Antibody variants against biotin carboxyl carrier protein

The target was the biotin carboxyl carrier protein of acetyl-CoA carboxylase from Bacillota.

Target sequence: MDTAKIKEIISIFESSTLSSMHLEADDMKITLKKEGSAAVSAPLSISVPTPEAAVPVLEQPAQPAAQGDAVRSPLVGTFYAAPGAGAKPYVEVGSTVKEGDILCIIEAMKVMNEIHAPRAGVIKEIRVKDGDMVQFDEELMVIGD

Starting antibody Fv, numbered sequentially along each chain (H: marks heavy, L: light, and target residues have no prefix): VH: QVQLQESGPGLVKPSETLSLTCTVSGFSVSNYTLHWVRQAPGKGLEWLGVIYKNGDTNYNTPFTSRLTISVDTSKNQFSLKLSSVTAADTAVYYCAREGPYALDHWGQGTLVTVSS VL: EIVLTQSPDFQSVTPKEKVTITCRASQSVSKWLHWYQQKPDQSPKLLIKHATELVSGIPSRFSGSGSGTDFTLTINSLEAEDAATYYCQQTEDGILTFGQGTKLEIK

The predicted pose of the binder on its target:
């Protein structure tokens, strides 16, 4: 990845509402973070440890679970549901997938990133639309049983 | 640097098969959706078909019985075969790469003339 | 099949003037409409993708607008090198189609 592409990625990150971004391409991994990112979120949301940092490990009563695992975007980019023009989407709500199946593409800086299923399951929900700009760690879809 | 180059015979006899190869560099044919487009002399652009990364194809309706698009990953090439050609198939043929969902890189084109 | 109708078919324009080319789809293509420039004896070149997105390396005098069925390509201050034929293309449908083209000449 050359310097010009890196500068373009940084510019996209700076102009976005994201507080962090992680990129992985070929033999390079880049992590970007904004300290005190623009007041896009309330100051409490900017705290390095969120007040809710313990939420995932809480011994709270079993919350009404989302019916599956969220698949999150590893980077800022544009979501594409299909492999190309005129093609059916990789997945739809109700699709059965195996670990490693391609779910969608996220394009950033002319680099196409295939998003693979982290486990087998059924697509329960798709939260983004073809052509949407997505943020780092944004929930794209939910895989359940 | 992304490049596409069409090659093949410039003259094909009626009823024979037109066969073209697109040689690419700067990317792998296995990683992109790839298209063929043609343009009859003095006419507009006509989409012929596409081959997706998984090997599936989709062809424009008039060509479904005559057209085959295929990929040779080992040579980093993809190809077009159009059977039973007539003078109406005389055109400049372009190969093109898709960045989602637009054709962002094109070959220089090759003229194929169908004549006795 | 989605038919794309461009207007006008031909236009002769004085340098530095604003040029507008329209593309009308027979049914909605959402934002999946793209514009190409083809100079004489050259391959088509992508100018605008997804209705409004200027492709890297294309001069900023080019812009695209519209969604659904009605789309416009605008050249804000025509340069001599912009003499070409312009095509719209839709990729919403499984059968991709181009408009018939608009030939642009310089007076």
């Amino acid at each position: 990845m050359d310097t010009a592409k890196i500068k373009e990625i940084i510019s996209i990150f700076e102009s976005s509402t994201l507080s962090s971004m992680h990129l992985e391409a070929d033999d390079m991994k880049i992590t970007l973070k904004k300290e005190g990112s623009a007041a896009v979120s309330a100051p409490l949301s900017i705290s390095v440890p969120t007040p809710e940092a313990a939420v995932p490990v809480l011994e709270q009563p079993a919350q009404p679970a989302a019916q599956g695992d969220a698949v999150r975007s590893p980077l800022v980019g544009t979501f594409y549901a299909a492999p190309g023009a005129g093609a059916k989407p990789y997945v739809e709500v109700g699709s059965t997938v195996k670990e490693g199946d391609i779910l969608c593409i996220i394009e950033a800086m002319k680099v196409m990133n295939e998003i693979h299923a982290p486990r087998a399951g059924v697509i329960k929900e798709i939260r983004v639309k073809d052509g949407d700009m997505v943020q780092f760690d944004e929930e794209l879809m939910v895989i359940g049983d | 640097q992304v490049q596409l180059q069409e090659s093949g015979p410039g003259l094909v006899k009626p009823s024979e098969t037109l066969s073209l190869t697109c040689t690419v560099s700067g990317f792998s044919v296995s990683n992109y959706t790839l298209h063929w487009v043609r343009q009859a002399p003095g006419k507009g652009l006509e989409w012929l078909g596409v081959i997706y990364k998984n090997g599936d194809t989709n062809y424009n309706t008039p060509f479904t019985s005559r057209l085959t698009i295929s990929v040779d990953t080992s040579k980093n090439q993809f190809s077009l075969k159009l059977s039973s050609v007539t003078a109406a198939d005389t055109a400049v043929y372009y190969c093109a790469r898709e960045g989602p969902y637009a054709l962002d890189h094109w070959g220089q084109g090759t003229l194929v003339t169908v004549s006795s | 099949e989605i038919v794309l109708t461009q207007s006008p078919d031909f236009q002769s324009v004085t340098p530095k003037e604003k040029v507008t080319i329209t593309c009308r789809a027979s049914q909605s293509v959402s934002k999946w409409l793209h514009w190409y420039q083809q100079k004489p004896d050259q391959s088509p070149k992508l100018l605008i993708k997804h209705a409004t997105e200027l492709v890297s390396g294309i001069p900023s005098r080019f812009s695209g607008s519209g969604s659904g069925t009605d789309f416009t390509l605008t050249i804000n201050s025509l340069e001599a090198e912009d003499a070409a034929t312009y095509y719209c293309q839709q990729t919403e449908d499984g059968i991709l189609t181009f408009g018939q083209g608009t030939k642009l000449e310089i007076k």

All structures and binding outcomes described here were predicted by a model rather than measured.

The first mutant, H:Y101R/L:L96Y, changed both CDR3 loops. H:Tyr101 lay against Tyr80, Ala82, Gly84, Ala85 and Asp130, hydrogen bonding to Asp130 and the Ala82 backbone, while L:Leu96 touched Ala85. Computed binding hardly moved, and the starting design remained the current lead. The arginine formed a salt bridge with Asp130 and the new tyrosine bonded to the Ala85 backbone, perhaps offsetting the lost ring packing and the loss of H:Glu98's contacts with Gly84 and Ala85.

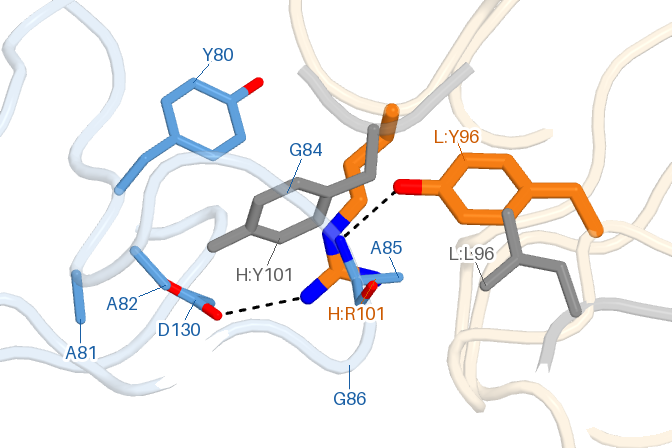
H:Y101R/L:L96Y near Tyr80, Ala85 and Asp130, with old side chains gray, new ones orange and target residues blue. Each close-up shows one of several predicted models, with close polar atoms joined by dashes; only those that persist from model to model count as bonds in the text.

In H:P100A/L:K31R, the original CDR-H3 proline rested on Tyr80 and Met112, and the CDR-L1 lysine hydrogen bonded to the Gly131 backbone. This mutant was predicted to bind more weakly. Alanine kept only the Tyr80 contact, while arginine added a bond to the Asp130 backbone. Either mutation could have been responsible.

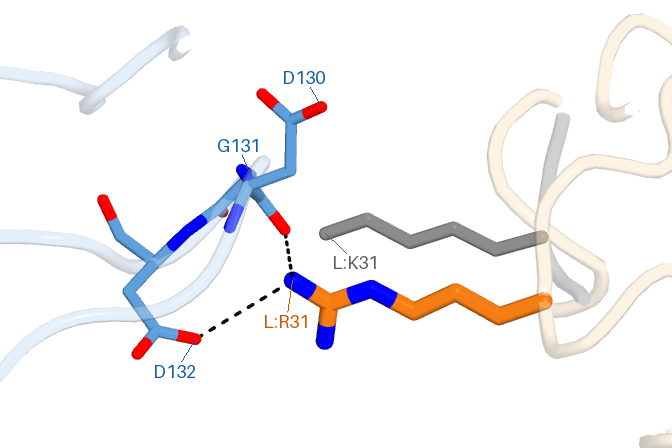
L:K31R beside Asp130, Gly131 and Asp132.

H:P100G alone removed the same proline from Tyr80 and Met112. Computed binding went up, making this the current lead. Glycine only grazed Tyr80, Glu107 and Met112, so added contact did not explain the gain. Its backbone freedom may have let the loop settle more comfortably.

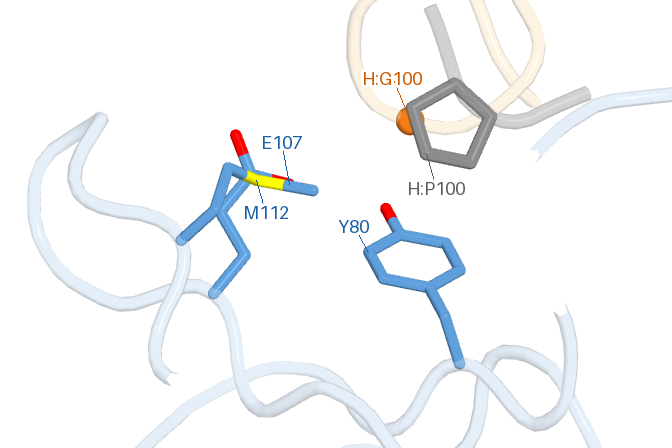
H:P100G near Tyr80, Glu107 and Met112.

H:F27D/L:K31T replaced a CDR-H1 phenylalanine with no lasting target contact and the lysine that held Gly131. The pair ranked far worse. Neither new residue engaged the target, and the antibody shifted, bringing L:Lys49 into a salt bridge with Glu107. Threonine was probably too short to reach Gly131, and aspartate may have disturbed a loop normally supported by the phenylalanine ring.

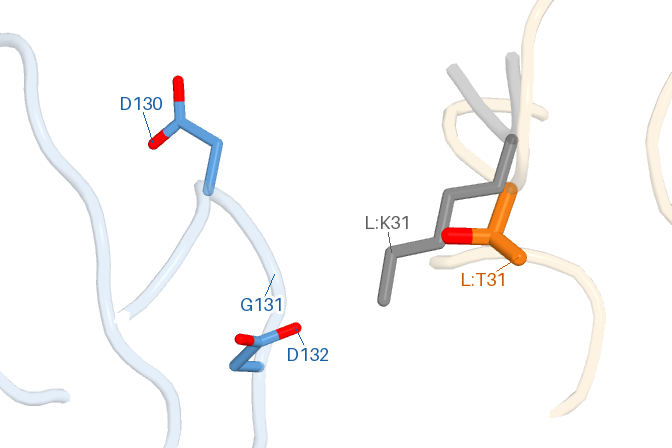
L:K31T with Asp130, Gly131 and Asp132.

H:G99R/L:V55Q altered positions in CDR-H3 and CDR-L2, neither in steady touch with the target. The mutant was predicted to bind more tightly and became the current lead. H:Arg99 formed a salt bridge with Glu107, bonded to the Lys110 backbone and lay along Lys110 and Met112, whereas L:Gln55 made no stable contact. Arginine's long reach was the likelier source of the gain, although it was not tested alone.

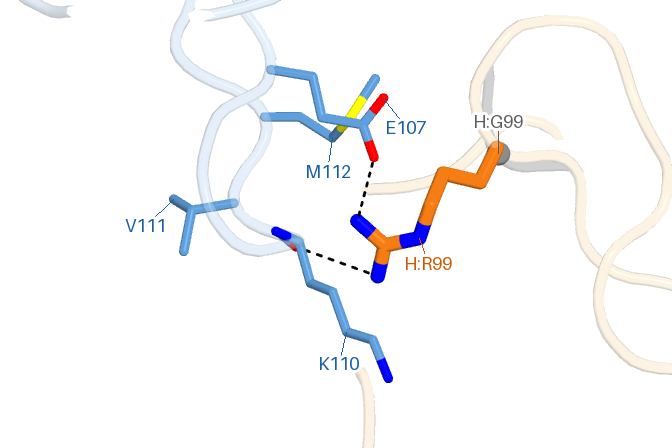
H:G99R among Glu107, Lys110 and Met112.

L:G94T replaced a CDR-L3 glycine that brushed Gly86. It was computed to be favorable and was carried forward. Threonine touched Gly86 just as lightly, leaving the gain unexplained by contacts. One possibility is that its branched side chain steadied the loop.

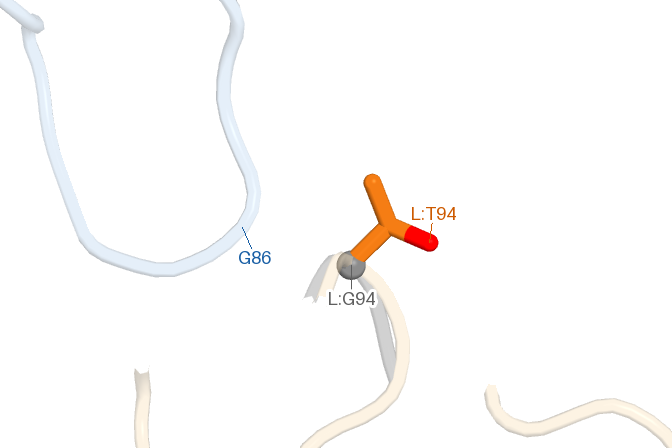
L:G94T near Gly86, with the old binder overlaid on the new pose.

H:N31S shortened a CDR-H1 residue that had no persistent target partner. The ranking stayed about the same, and the mutation was not kept. Serine found no partner either, as might be expected of a mild polar swap at the edge of the site.

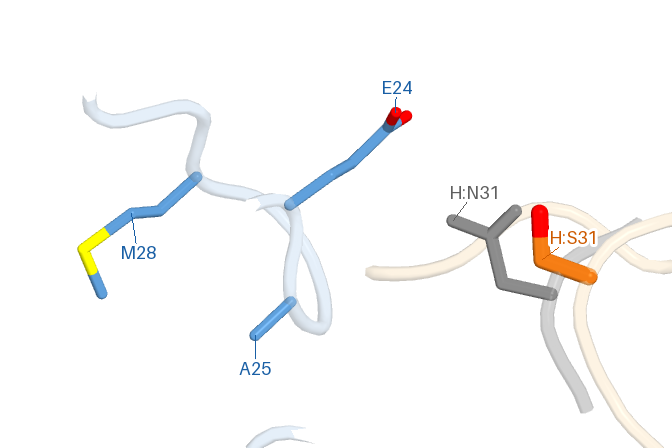
H:N31S near Glu24, Ala25 and Met28.

H:F27H/L:L96S changed the noncontacting CDR-H1 phenylalanine and the leucine resting on Ala85. Computed binding went down. Neither replacement held the target, H:Arg99 lost its bridge to Glu107, and H:Tyr101 no longer packed against Ala82. Serine may have left a gap beside Ala85, though losing the phenylalanine could also have mattered.

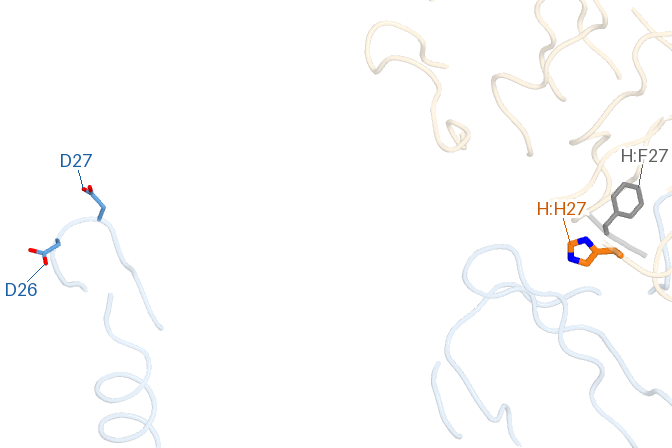
H:F27H near Asp26 and Asp27.

H:G100S put a small side chain on the glycine that skimmed Tyr80 and Met112. The result was expected to be a weaker binder. Yet serine packed against Tyr80 and hydrogen bonded to Glu107, and H:Asn31 and H:Arg99 picked up contacts with Asp26. More contacts need not mean a better fit: these may have cost the loop a shape that glycine allowed.

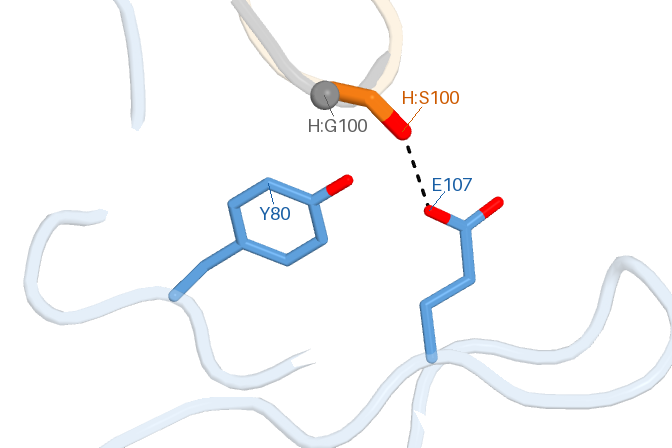
H:G100S beside Tyr80 and Glu107.

H:G26Y/H:K53S exchanged a CDR-H1 glycine lightly touching Asp26 and Asp27 and a CDR-H2 lysine salt-bridged to Glu114. Predicted binding was essentially unchanged, so the current lead stood. The tyrosine made no lasting contact, and serine gave up the bridge, only brushing Pro83 and Tyr90. New packing of H:Tyr52 against Pro83 may have compensated.

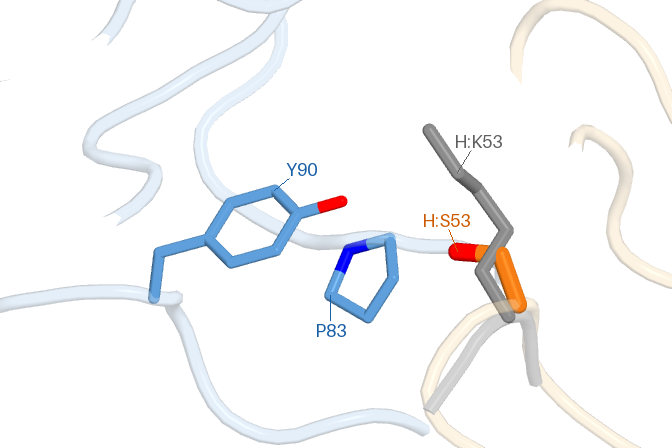
H:K53S near Pro83 and Tyr90, with the old binder overlaid on the new pose.

H:Y32N removed a CDR-H1 tyrosine that hydrogen bonded to Asp26. It ranked about level with the current lead and was set aside. Asparagine did not engage the target, and H:Arg99 lost its Glu107 bridge and its packing against Lys110. These interactions may have been worth little on balance, since polar groups must shed water to pair up and H:Arg99 had also sat near Lys110's like charge.

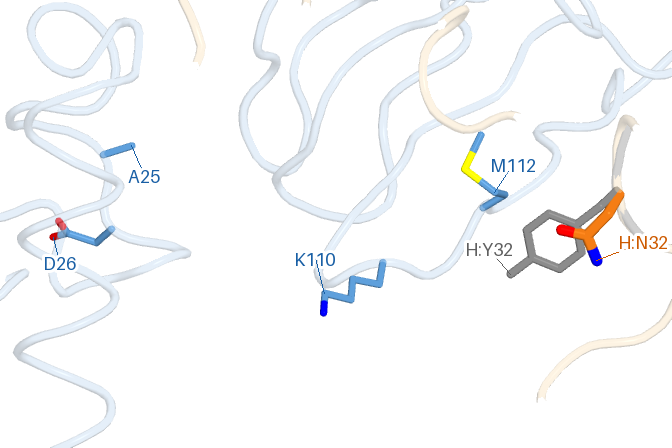
H:Y32N with Asp26, Lys110 and Met112.

In H:T33G/L:K49R, the old CDR-H1 threonine bonded to the Pro83 backbone, and the framework lysine just reached Tyr80 and Glu107. Computed binding rose, and both mutations entered the current lead. Glycine gave up the Pro83 bond, but L:Arg49 formed a salt bridge with Glu107. H:Tyr52 also gained packing against Ala85, while H:Tyr101 lost its packing against Ala82. Arginine's broad charged group plausibly suited the glutamate, but the two mutations were not separated.

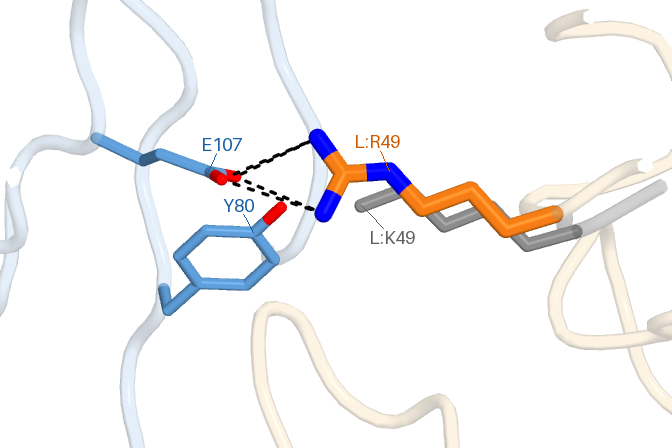
L:K49R beside Tyr80 and Glu107.

H:Y32H changed the CDR-H1 tyrosine, which by now only grazed Met112. The mutation was computed to be neutral and was not retained. Histidine made the same faint contact, again suggesting that little depended on this side chain.

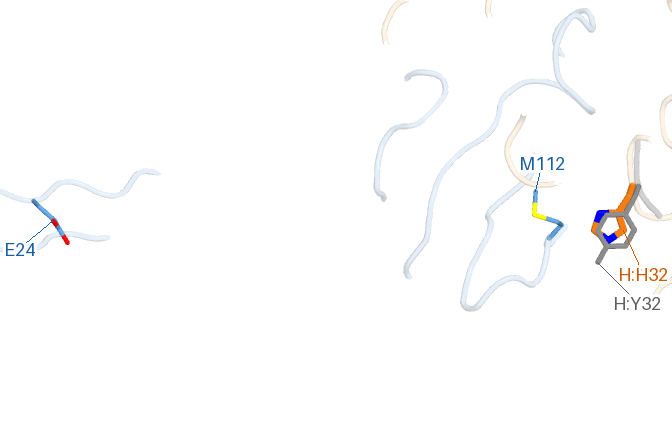
H:Y32H near Glu24 and Met112.

H:G26H/H:G100V replaced two glycines, the first just touching Asp26 and Asp27, the second Tyr80, Glu107 and Met112. The mutant was predicted to bind far more weakly. Histidine merely brushed Asp26, while valine pressed against Tyr80, Glu107 and Met112, and H:Tyr52 lost its Ala85 packing and Ala87 backbone bond. Given the earlier serine result, valine probably distorted the fit of CDR-H3, though histidine may have contributed.

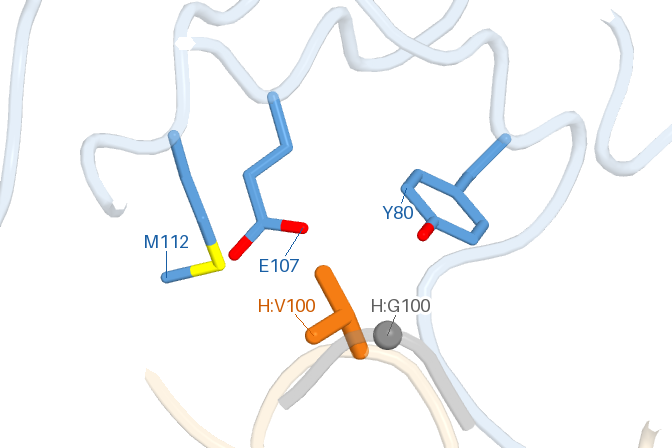
H:G100V among Tyr80, Glu107 and Met112.

H:K53H changed only the lysine paired with Glu114. It ranked worse. Histidine lay against Pro83 and Tyr90 and hydrogen bonded to the latter, but the salt bridge was gone. Being shorter and mostly uncharged, it apparently did not recover what lysine had supplied.

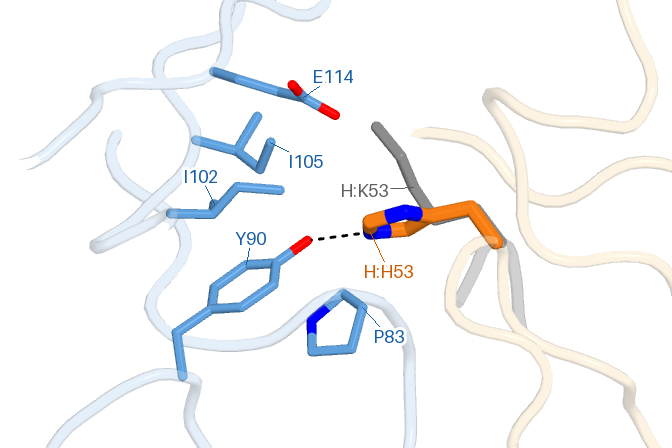
H:K53H with Pro83, Tyr90 and Glu114.

H:K53I/H:G100P removed the same Glu114 partner and restored proline where glycine skimmed Tyr80, Glu107 and Met112. The combination was computed to be unfavorable. Isoleucine made only glancing contacts, while proline packed against Tyr80 and Met112 and formed a backbone hydrogen bond to Tyr80. Both the lost charge and the stiffer loop were plausible costs.

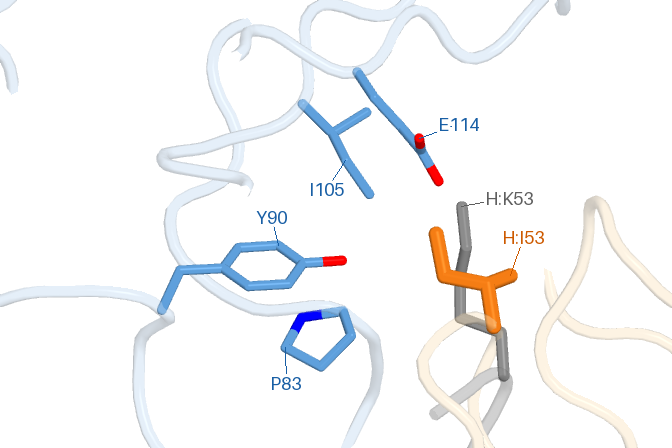
H:K53I near Pro83, Tyr90 and Glu114.

H:Y32N/H:K53I replaced the tyrosine brushing Met112 and the lysine bridging to Glu114. Computed binding fell. Neither new residue held the target, and H:Tyr52 traded its backbone bonds with Ala85 and Ala87 for one with Gly86. Because H:Y32N had been neutral in an earlier lead, isoleucine was the likelier cause.

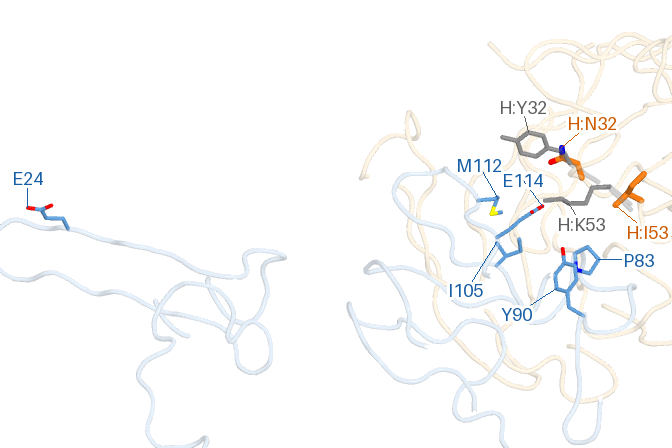
H:Y32N/H:K53I with Pro83, Tyr90, Met112 and Glu114.

The best design overall carried H:T33G/H:G99R/H:P100G/L:K49R/L:V55Q/L:G94T. It ranked far better than the starting antibody, and its interface was predicted with confidence.

Final sequence: VH: QVQLQESGPGLVKPSETLSLTCTVSGFSVSNYGLHWVRQAPGKGLEWLGVIYKNGDTNYNTPFTSRLTISVDTSKNQFSLKLSSVTAADTAVYYCARERGYALDHWGQGTLVTVSS VL: EIVLTQSPDFQSVTPKEKVTITCRASQSVSKWLHWYQQKPDQSPKLLIRHATELQSGIPSRFSGSGSGTDFTLTINSLEAEDAATYYCQQTEDTILTFGQGTKLEIK

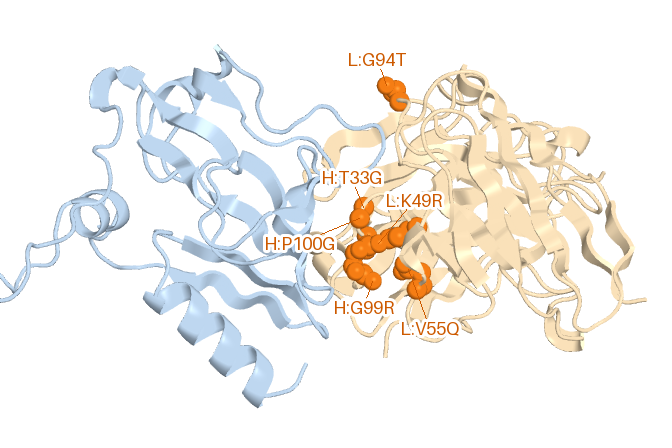
The final complex, with the target pale blue, the binder pale orange and side chains that differ from the start shown as orange spheres.

The predictions favored a binder that gripped the target's stretch from Tyr80 to Ala87 through aromatic packing and hydrogen bonds to its backbone, which the small alanines and glycines there leave accessible. H:Tyr52, H:Glu98 and H:Tyr101 supplied those bonds, L:Trp32 and L:His50 covered Tyr80, and L:Thr91 and L:Leu96 met Ala85. Nearby, H:Tyr101 held Asp130 and the long side chain of L:Lys31 reached Gly131. Arginine at H:101 together with tyrosine at L:96 was tolerated but brought no gain.

Around this core, the predictions favored long, positive side chains facing glutamates: H:Arg99 and L:Arg49 at Glu107, each introduced alongside another mutation, and H:Lys53 at Glu114. They also preferred glycine at H:100 and threonine at L:94, while the swaps tried alone at H:31 and H:32 mattered little. The changes to avoid were side chains at H:100, even ones that added contacts, and histidine or isoleucine at H:53, although serine there was tolerated in one pair. Replacing H:Phe27 or shortening L:Lys31 or L:Leu96 also looked risky, on the evidence of double mutants alone.